# Side-chain changes in a nanobody against an archaeal DUF167 protein

The target was the DUF167 domain-containing protein from Candidatus Woesearchaeota archaeon.

Target sequence: MIKVRAKPNSSENSIHFDSENDIYIVKVKAVPDKNKANDAIIKLLSKHFGKKCKIKSGLTSKDKLIEFIEQ

Starting nanobody, numbered sequentially: QVQLVESGGGLVQAGGSLRLSCAASGSLSDIDIVGWYRQAPGKQREVVATSVDVDIFHYADSVKGRFTISRDNDKNTVDLQMNNLKPEDTADYYCRASKNFLNEPALKYWGQGTQVTVSS

In silico complex, binder last:
């Protein structure tokens, strides 16, 4: 599992790994609506890692645990 | 608790290869991120390569295409194959493992390090 810090309503879609804290900083353009932001985060992460993923915990939090799914 | 022991460091000529190995005393299946870091004299420790899942790997730009991380959960090992070595790859190399939590900092485990020296 990876830990993600989500930043919705950003000017860009980007992923940055903070290697000191083991946190992925994920910026998405999607509005702060939790469902829309979460969908955009999962889409960006799955494209970046080349593997399907889901939010295991933190659905309503800026901090999320992400699990990778076998296809 | 996980203990990590690195091996395979040494002296090598530029253009040569080395394989580093990291043996874990505990199961790596409960660990979220494993990787290799390095620290050159007078520099801050930097990430070299990580595995965030059994088949997902990332590399620092400076080593991409030359270094390959591999993970064997059956042997509880994480290896770093280093090819086309350069003098700037000279550093202490550290194995790292971490477990992530939603509401608290990651638990981090470090090995003692193995020295790599690349001579021109």
């Amino acid at each position: 599992m990876i830990k993600v810090r989500a930043k919705p309503n950003s000017s860009e879609n980007s992923i940055h790994f903070d290697s000191e804290n083991d946190i992925y900083i994920v910026k998405v353009k999607a509005v702060p609506d939790k469902n829309k932001a979460n969908d955009a985060i999962i889409k960006l992460l799955s494209k970046h890692f080349g593997k399907k993923c889901k939010i295991k915990s933190g659905l309503t939090s800026k901090d999320k645990l992400i699990e990778f799914i076998e296809q | 608790q996980v203990q990590l022991v690195e091996s395979g460091g040494g002296l090598v000529q530029a253009g040569g290869s080395l394989r580093l190995s990291c043996a874990a005393s505990g199961s790596l299946s409960d660990i979220d991120i494993v990787g290799w870091y390095r620290q050159a004299p007078g520099k801050q420790r930097e990430v070299v390569a990580t595995s965030v899942d059994v088949d997902i790997f990332h590399y620092a730009d400076s080593v991409k295409g030359r270094f390959t991380i591999s993970r064997d959960n059956d042997k509880n090992t994480v290896d770093l194959q280093m090819n086309n070595l350069k003098p700037e790859d000279t550093a202490d190399y550290y194995c790292r493992a971490s477990k992530n939590f939603l509401n608290e900092p990651a638990l981090k485990y470090w090995g003692q390090g193995t020295q790599v020296t690349v001579s021109s």

Every structure and outcome here came from prediction, and none was measured.

## Trial 1: Val52→Leu + Arg96→Asn + Asn100→Ile

Val52→Leu + Arg96→Asn + Asn100→Ile ranked worse than the starting nanobody. In CDR3, Arg96 had formed a salt bridge with target Asp22 and a hydrogen bond to the target's Ser19 backbone; the shorter, neutral asparagine kept neither. Ile100 lost a hydrogen bond to target Met1, and Leu52 lost contact with target Tyr24. Any of these losses could have contributed.

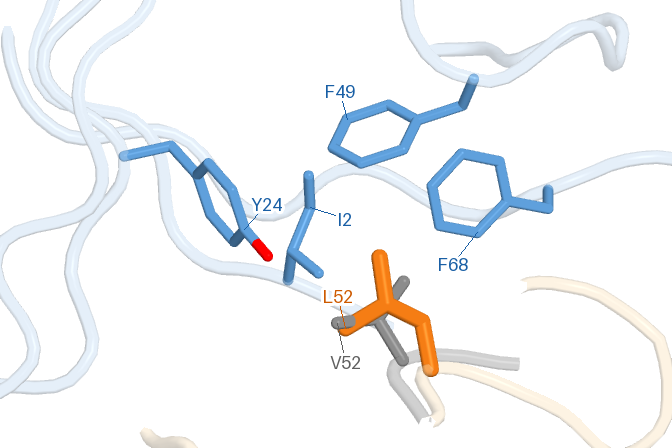
Val52→Leu, with the old side chain gray, the new one orange, and target Ile2, Tyr24, Phe49 and Phe68 blue. In every panel, a dashed line is a polar contact in that particular model; the text goes by what most predictions agree on, which may be fewer bonds.

## Trial 2: Val52→Leu

Val52→Leu alone was a poorer predicted binder. This CDR2 valine had nestled among target Ile2, Tyr24, Phe49 and Phe68. Leucine kept the first three, but both it and neighboring Asp53 lost target Phe68, suggesting that this hydrophobic patch had little room for a longer side chain.

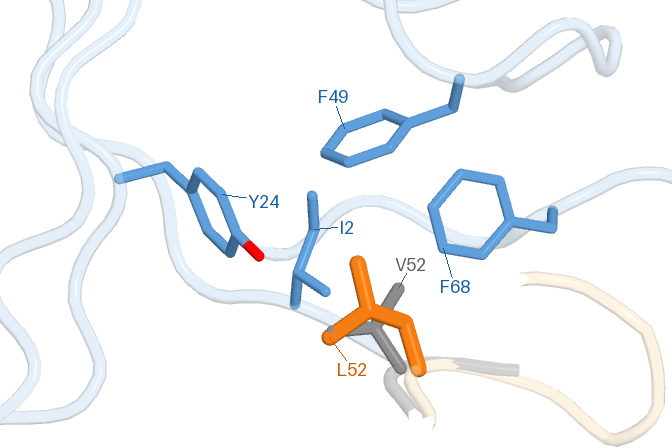
Val52→Leu among target Ile2, Tyr24, Phe49 and Phe68.

## Trial 3: Ser98→Gln

Ser98→Gln scored far below the parent sequence. The CDR3 serine had only grazed target Asp22. Glutamine rested against it, and binder Lys108 gained a salt bridge there, but Ile33 lost target Phe17 while framework Tyr37 and Val47 lost contacts with target Ser19. The extra bulk may have displaced that side of the binder.

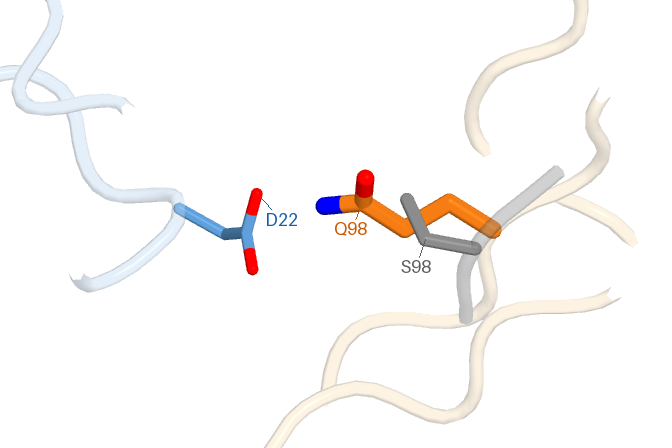
Ser98→Gln beside target Asp22.

## Trial 4: Val52→Asn + Asn100→Phe + Glu104→Pro

Val52→Asn + Asn100→Phe + Glu104→Pro came out about level and was not kept. Asn52 exchanged valine's aromatic neighbors for a hydrogen bond to the target's Met1 backbone. Phe100 gave up its position's bond to that backbone but lay against target Ile2, Lys3 and Asp22, while position 104 stayed peripheral. Gains and losses may have canceled.

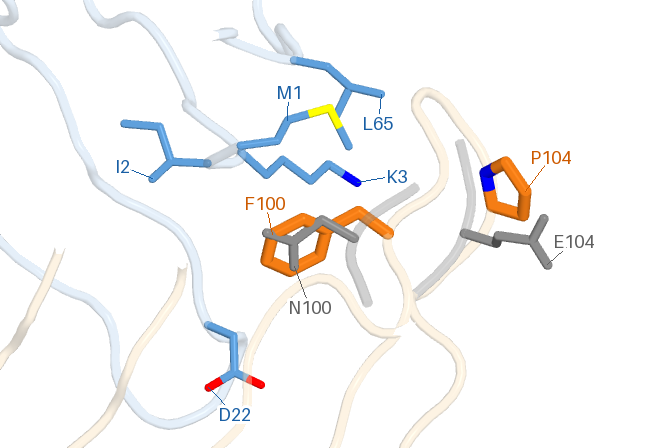
Asn100→Phe + Glu104→Pro with target Met1, Ile2, Lys3 and Asp22.

## Trial 5: Ile33→Tyr + Ser98→Arg + Leu102→Tyr

Ile33→Tyr + Ser98→Arg + Leu102→Tyr fell far behind in the prediction. In the parent sequence, Ile33 had touched target Phe17, and Leu102 had tucked against target Ser57, Gly58 and Asp63 through Leu65. All three replacements were larger, so crowding was plausible, but the variant could not be placed reliably enough to tell.

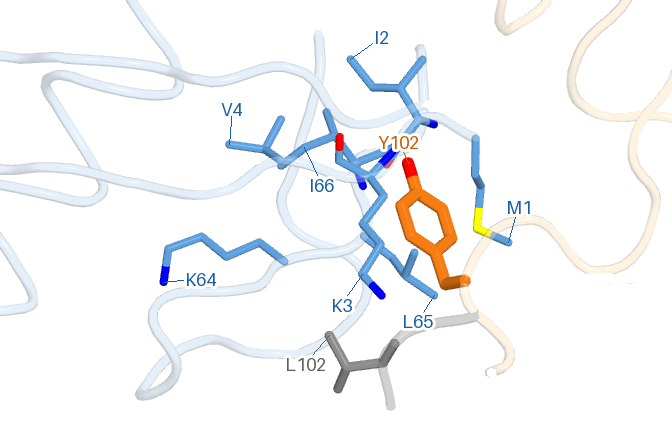
Leu102→Tyr overlaid on the parent sequence's pose, near target Lys3, Lys64 and Leu65.

## Trial 6: Asp32→Leu + Val52→Met + Phe101→Leu

Asp32→Leu + Val52→Met + Phe101→Leu ranked far worse. Leucine's side chain could not reproduce the hydrogen bond from CDR1 Asp32 to the target's Met1 backbone, and methionine lengthened position 52. Phe101 had bonded to target Lys3 through its own backbone. With no trustworthy model of the complex, the cause remained open.

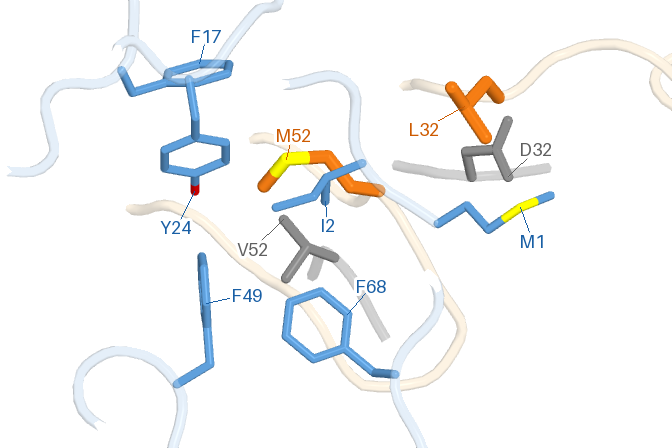
Val52→Met + Asp32→Leu with target Met1, Ile2, Tyr24 and Phe49.

## Trial 7: Asn100→Pro

Asn100→Pro was predicted to destabilize the complex. Proline stayed against target Lys3 but dropped the hydrogen bond to target Met1, and binder Val52 shifted from target Phe49 and Phe68 toward Phe17. The rigid ring may have reshaped CDR3 and altered how the nanobody sat.

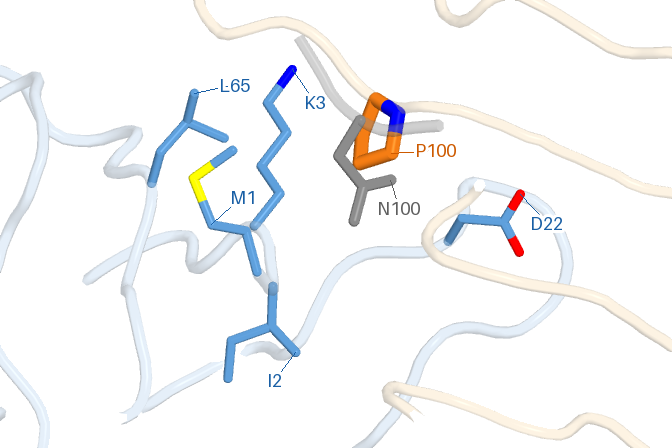
Asn100→Pro near target Met1, Ile2 and Lys3.

## Trial 8: Asp55→Glu

Asp55→Glu left the ranking essentially unchanged and was not adopted. The longer CDR2 acid lost the salt bridge to target Lys51 and remained near the like-charged target Glu70. That bridge apparently contributed little, perhaps because binder Asp53 paired with the same lysine.

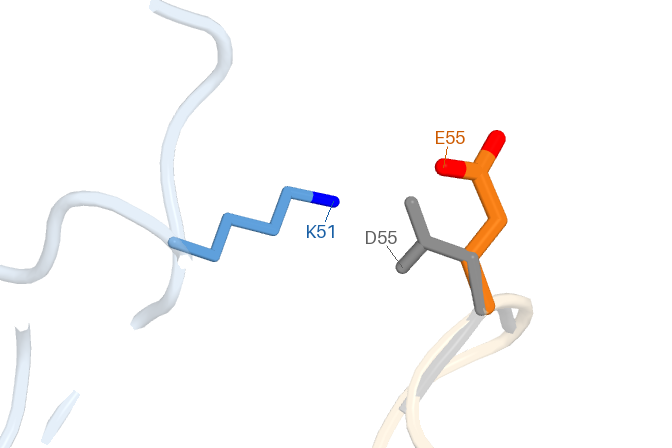
Asp55→Glu beside target Lys51.

## Trial 9: His58→Leu

His58→Leu was a better predicted binder and became the parent sequence. Both side chains leaned on target Phe49 from CDR2, so the contacts alone did not explain the gain. Leucine may simply have fitted that helical surface better than the histidine ring.

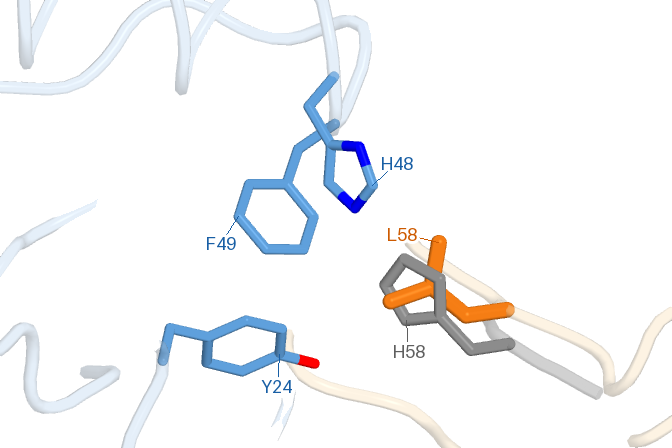
His58→Leu with target Tyr24, His48 and Phe49.

## Trial 10: Leu58→Tyr + Asn100→Glu + Phe101→Tyr

Leu58→Tyr + Asn100→Glu + Phe101→Tyr scored far below the new parent sequence. The replaced residues had engaged target Phe49, Met1 and Lys3, but the variant had no dependable binding geometry. Bulk at 58 or an acid near target Asp22 might have hurt, though neither was tested alone.

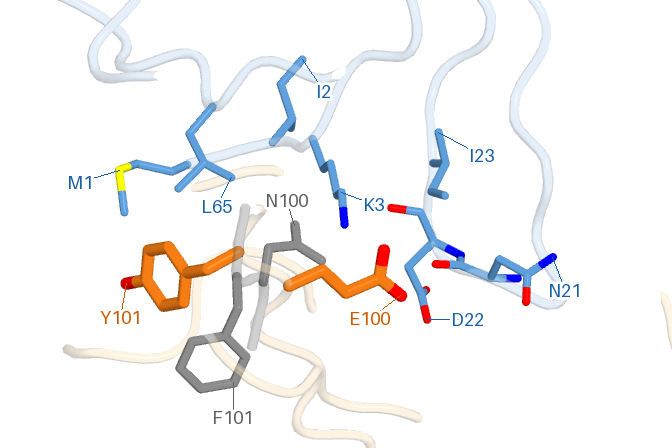
Asn100→Glu + Phe101→Tyr superimposed on the parent sequence's pose, near target Met1, Lys3 and Asp22.

## Trial 11: Asn100→Val

Asn100→Val was predicted to stabilize the complex and was carried forward with Leu58. Valine surrendered the hydrogen bond to target Met1 but packed along target Met1, Ile2 and Lys3. Binder Ser98 gained a hydrogen bond to target Asp22, while Glu104 lost one to target Lys3. Compact nonpolar packing seemed to outweigh the lost bonds.

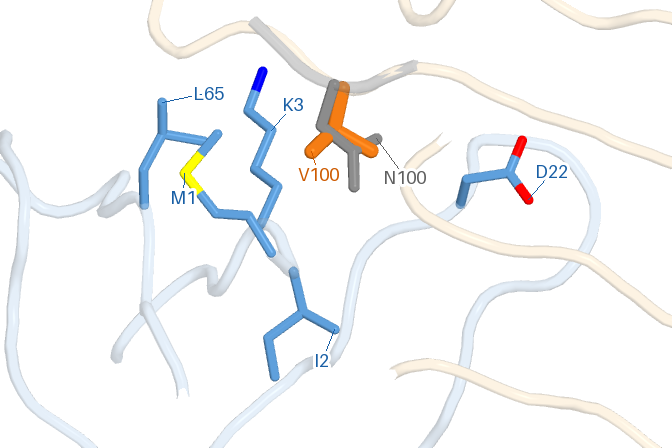
Asn100→Val alongside target Met1, Ile2 and Lys3.

## Trial 12: Asp32→Tyr

With Asp32→Tyr, the design came out behind in the prediction. Aspartate had touched target Met1 and bonded to its backbone, whereas tyrosine found no lasting partner. A new backbone hydrogen bond between binder Val52 and target Met1 apparently did not compensate.

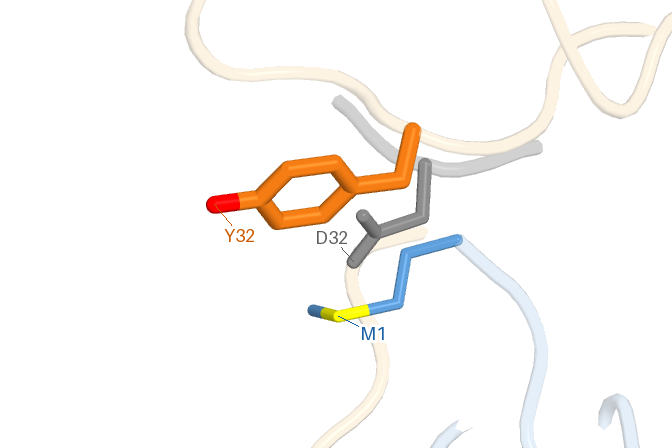
Asp32→Tyr beside target Met1.

## Trial 13: Ile33→Trp

Ile33→Trp ranked worse. Isoleucine only brushed the target in this parent sequence, while tryptophan pressed against target Phe17 and Asp22. However, binder Asp32 and Arg96 lost hydrogen bonds to the target backbone, and Val52 lost target Tyr24. Accommodating the large ring probably cost more than its packing returned.

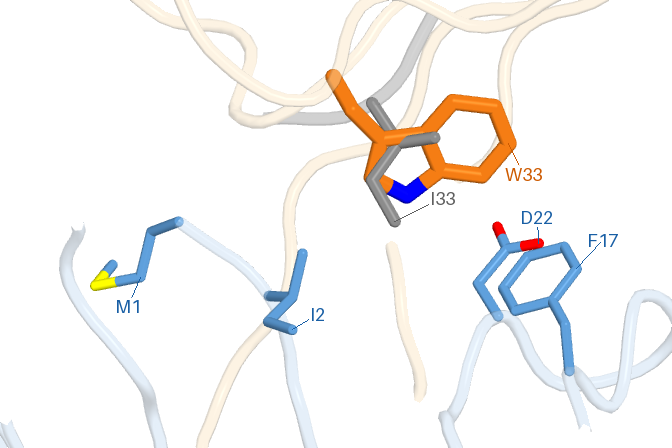
Ile33→Trp with target Met1, Ile2, Phe17 and Asp22.

## Trial 14: Val100→Trp

Val100→Trp made a much poorer predicted binder. Tryptophan kept target Lys3 but reached Asp22 and Ile23 in place of Met1 and Ile2. Binder Val52 also came away from target Tyr24 and Phe49, suggesting that the indole shifted the wider interface despite some new framework contacts.

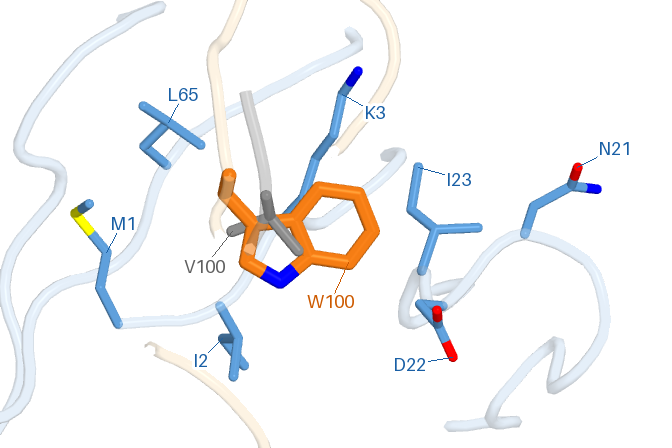
Val100→Trp near target Met1, Ile2, Lys3, Asp22 and Ile23.

## Trial 15: Ala106→Glu

Ala106→Glu scored far below the parent sequence. The small CDR3 alanine had sat just within reach of target Asn21 and Asp22. A longer, acidic side chain could have been crowded or repelled there, although no reliable arrangement of the complex emerged to support this.

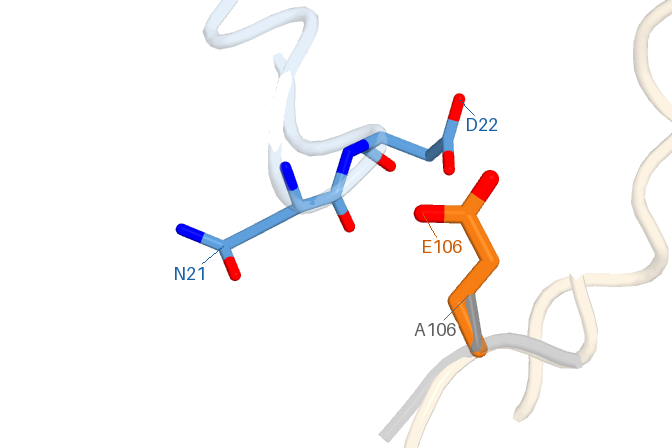
Ala106→Glu laid over the parent sequence's pose, beside target Asn21 and Asp22.

## Trial 16: Asp32→Asn + Thr50→Met + Leu58→Asp

Asp32→Asn + Thr50→Met + Leu58→Asp roughly tied with the parent sequence, which was retained. Asp58 added hydrogen bonds to target Tyr24 and His48, and Met50 packed against target Phe17, which threonine had only skimmed. Possibly offsetting this, Asn32 lacked the bond to target Met1, and binder Asp53 lost its salt bridge to target Lys51.

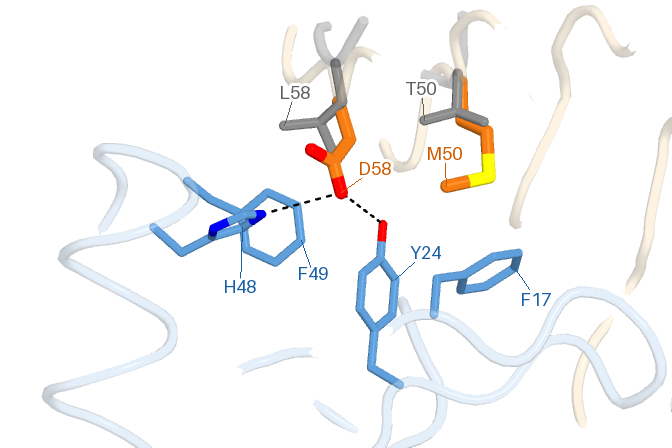
Leu58→Asp + Thr50→Met with target Phe17, Tyr24, His48 and Phe49.

## Trial 17: Asp32→Glu

Asp32→Glu was predicted to destabilize the complex substantially. Glutamate preserved the charge and still touched target Met1, but lost the hydrogen bond to its backbone. The extra methylene may have misplaced the carboxylate, though that loss hardly explained so large a drop.

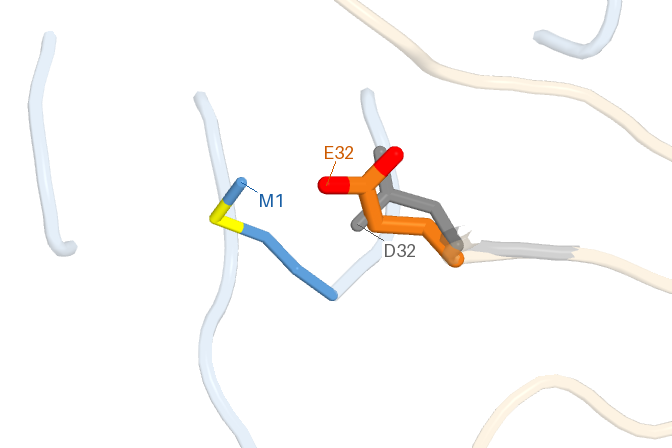
Asp32→Glu next to target Met1.

## Trial 18: Val52→Pro + Leu58→Glu + Lys108→Gln

Val52→Pro + Leu58→Glu + Lys108→Gln came out ahead in the prediction and was kept. Glu58 stayed against target Phe49 while hydrogen-bonding to target Tyr24 and His48, both suitable donors for a carboxylate. Gln108 retained lysine's bond to the target's Glu20 backbone and added one to Asp22. Pro52 made only glancing contact with valine's hydrophobic patch, and binder Asp32 lost its hydrogen bond. No single change could be credited.

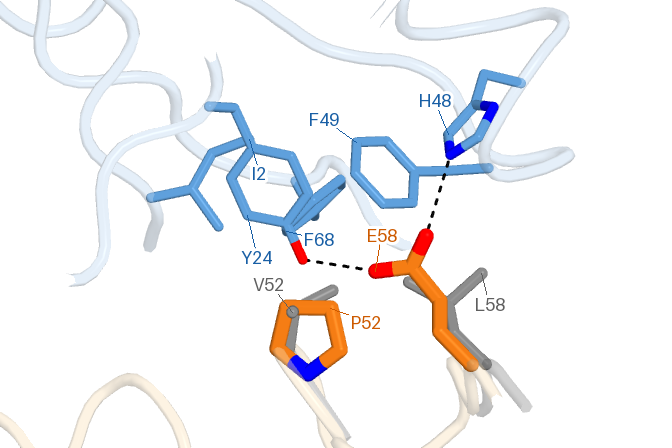
Val52→Pro + Leu58→Glu with target Ile2, Tyr24, His48, Phe49 and Phe68.

## The design with Val52→Pro + His58→Glu + Asn100→Val + Lys108→Gln

The design from trial 18 was the best overall and ranked far better than the start, with a confidently predicted interface.

Final sequence: QVQLVESGGGLVQAGGSLRLSCAASGSLSDIDIVGWYRQAPGKQREVVATSPDVDIFEYADSVKGRFTISRDNDKNTVDLQMNNLKPEDTADYYCRASKVFLNEPALQYWGQGTQVTVSS

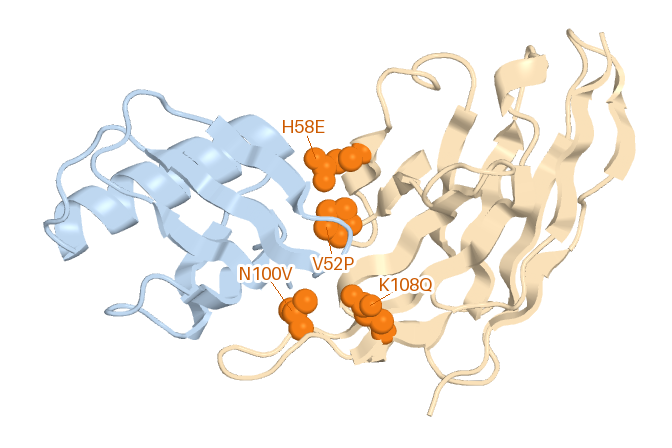
The final complex, with the target pale blue, the binder pale orange and the changed side chains as orange spheres.

## What this target wanted from a binder

The predictions favored a CDR3 lying along the target's first strand, with a compact valine at 100 and backbone bonds from Phe101, Leu102 and Glu104 to target Lys3. Leu102 also packed around target Lys64 and Leu65. Target Asp22 was met by the positive Arg96 and by hydrogen bonds from Ser98 and Gln108, while Ile33, Tyr37 and Val47 covered target Phe17 and Ser19.

In CDR2, the best model set hydrophobic Ile56 against target Phe49 and Phe68, with Asp53 and Asp55 facing target Lys51. Position 58 did well as leucine or, alongside other changes, as a glutamate reaching target Tyr24 and His48. In CDR1, aspartate remained preferred at 32, even though its hydrogen bond was absent from the final model.

The predictions mostly disfavored added bulk: tyrosine or glutamate at 32, tryptophan at 33 or 100, leucine at 52, glutamine at 98 and glutamate at 106. Proline at 100 also fared poorly. Several larger residues gained local contacts while established ones disappeared elsewhere, so the predictions favored side chains that fitted without unseating the rest of the interface.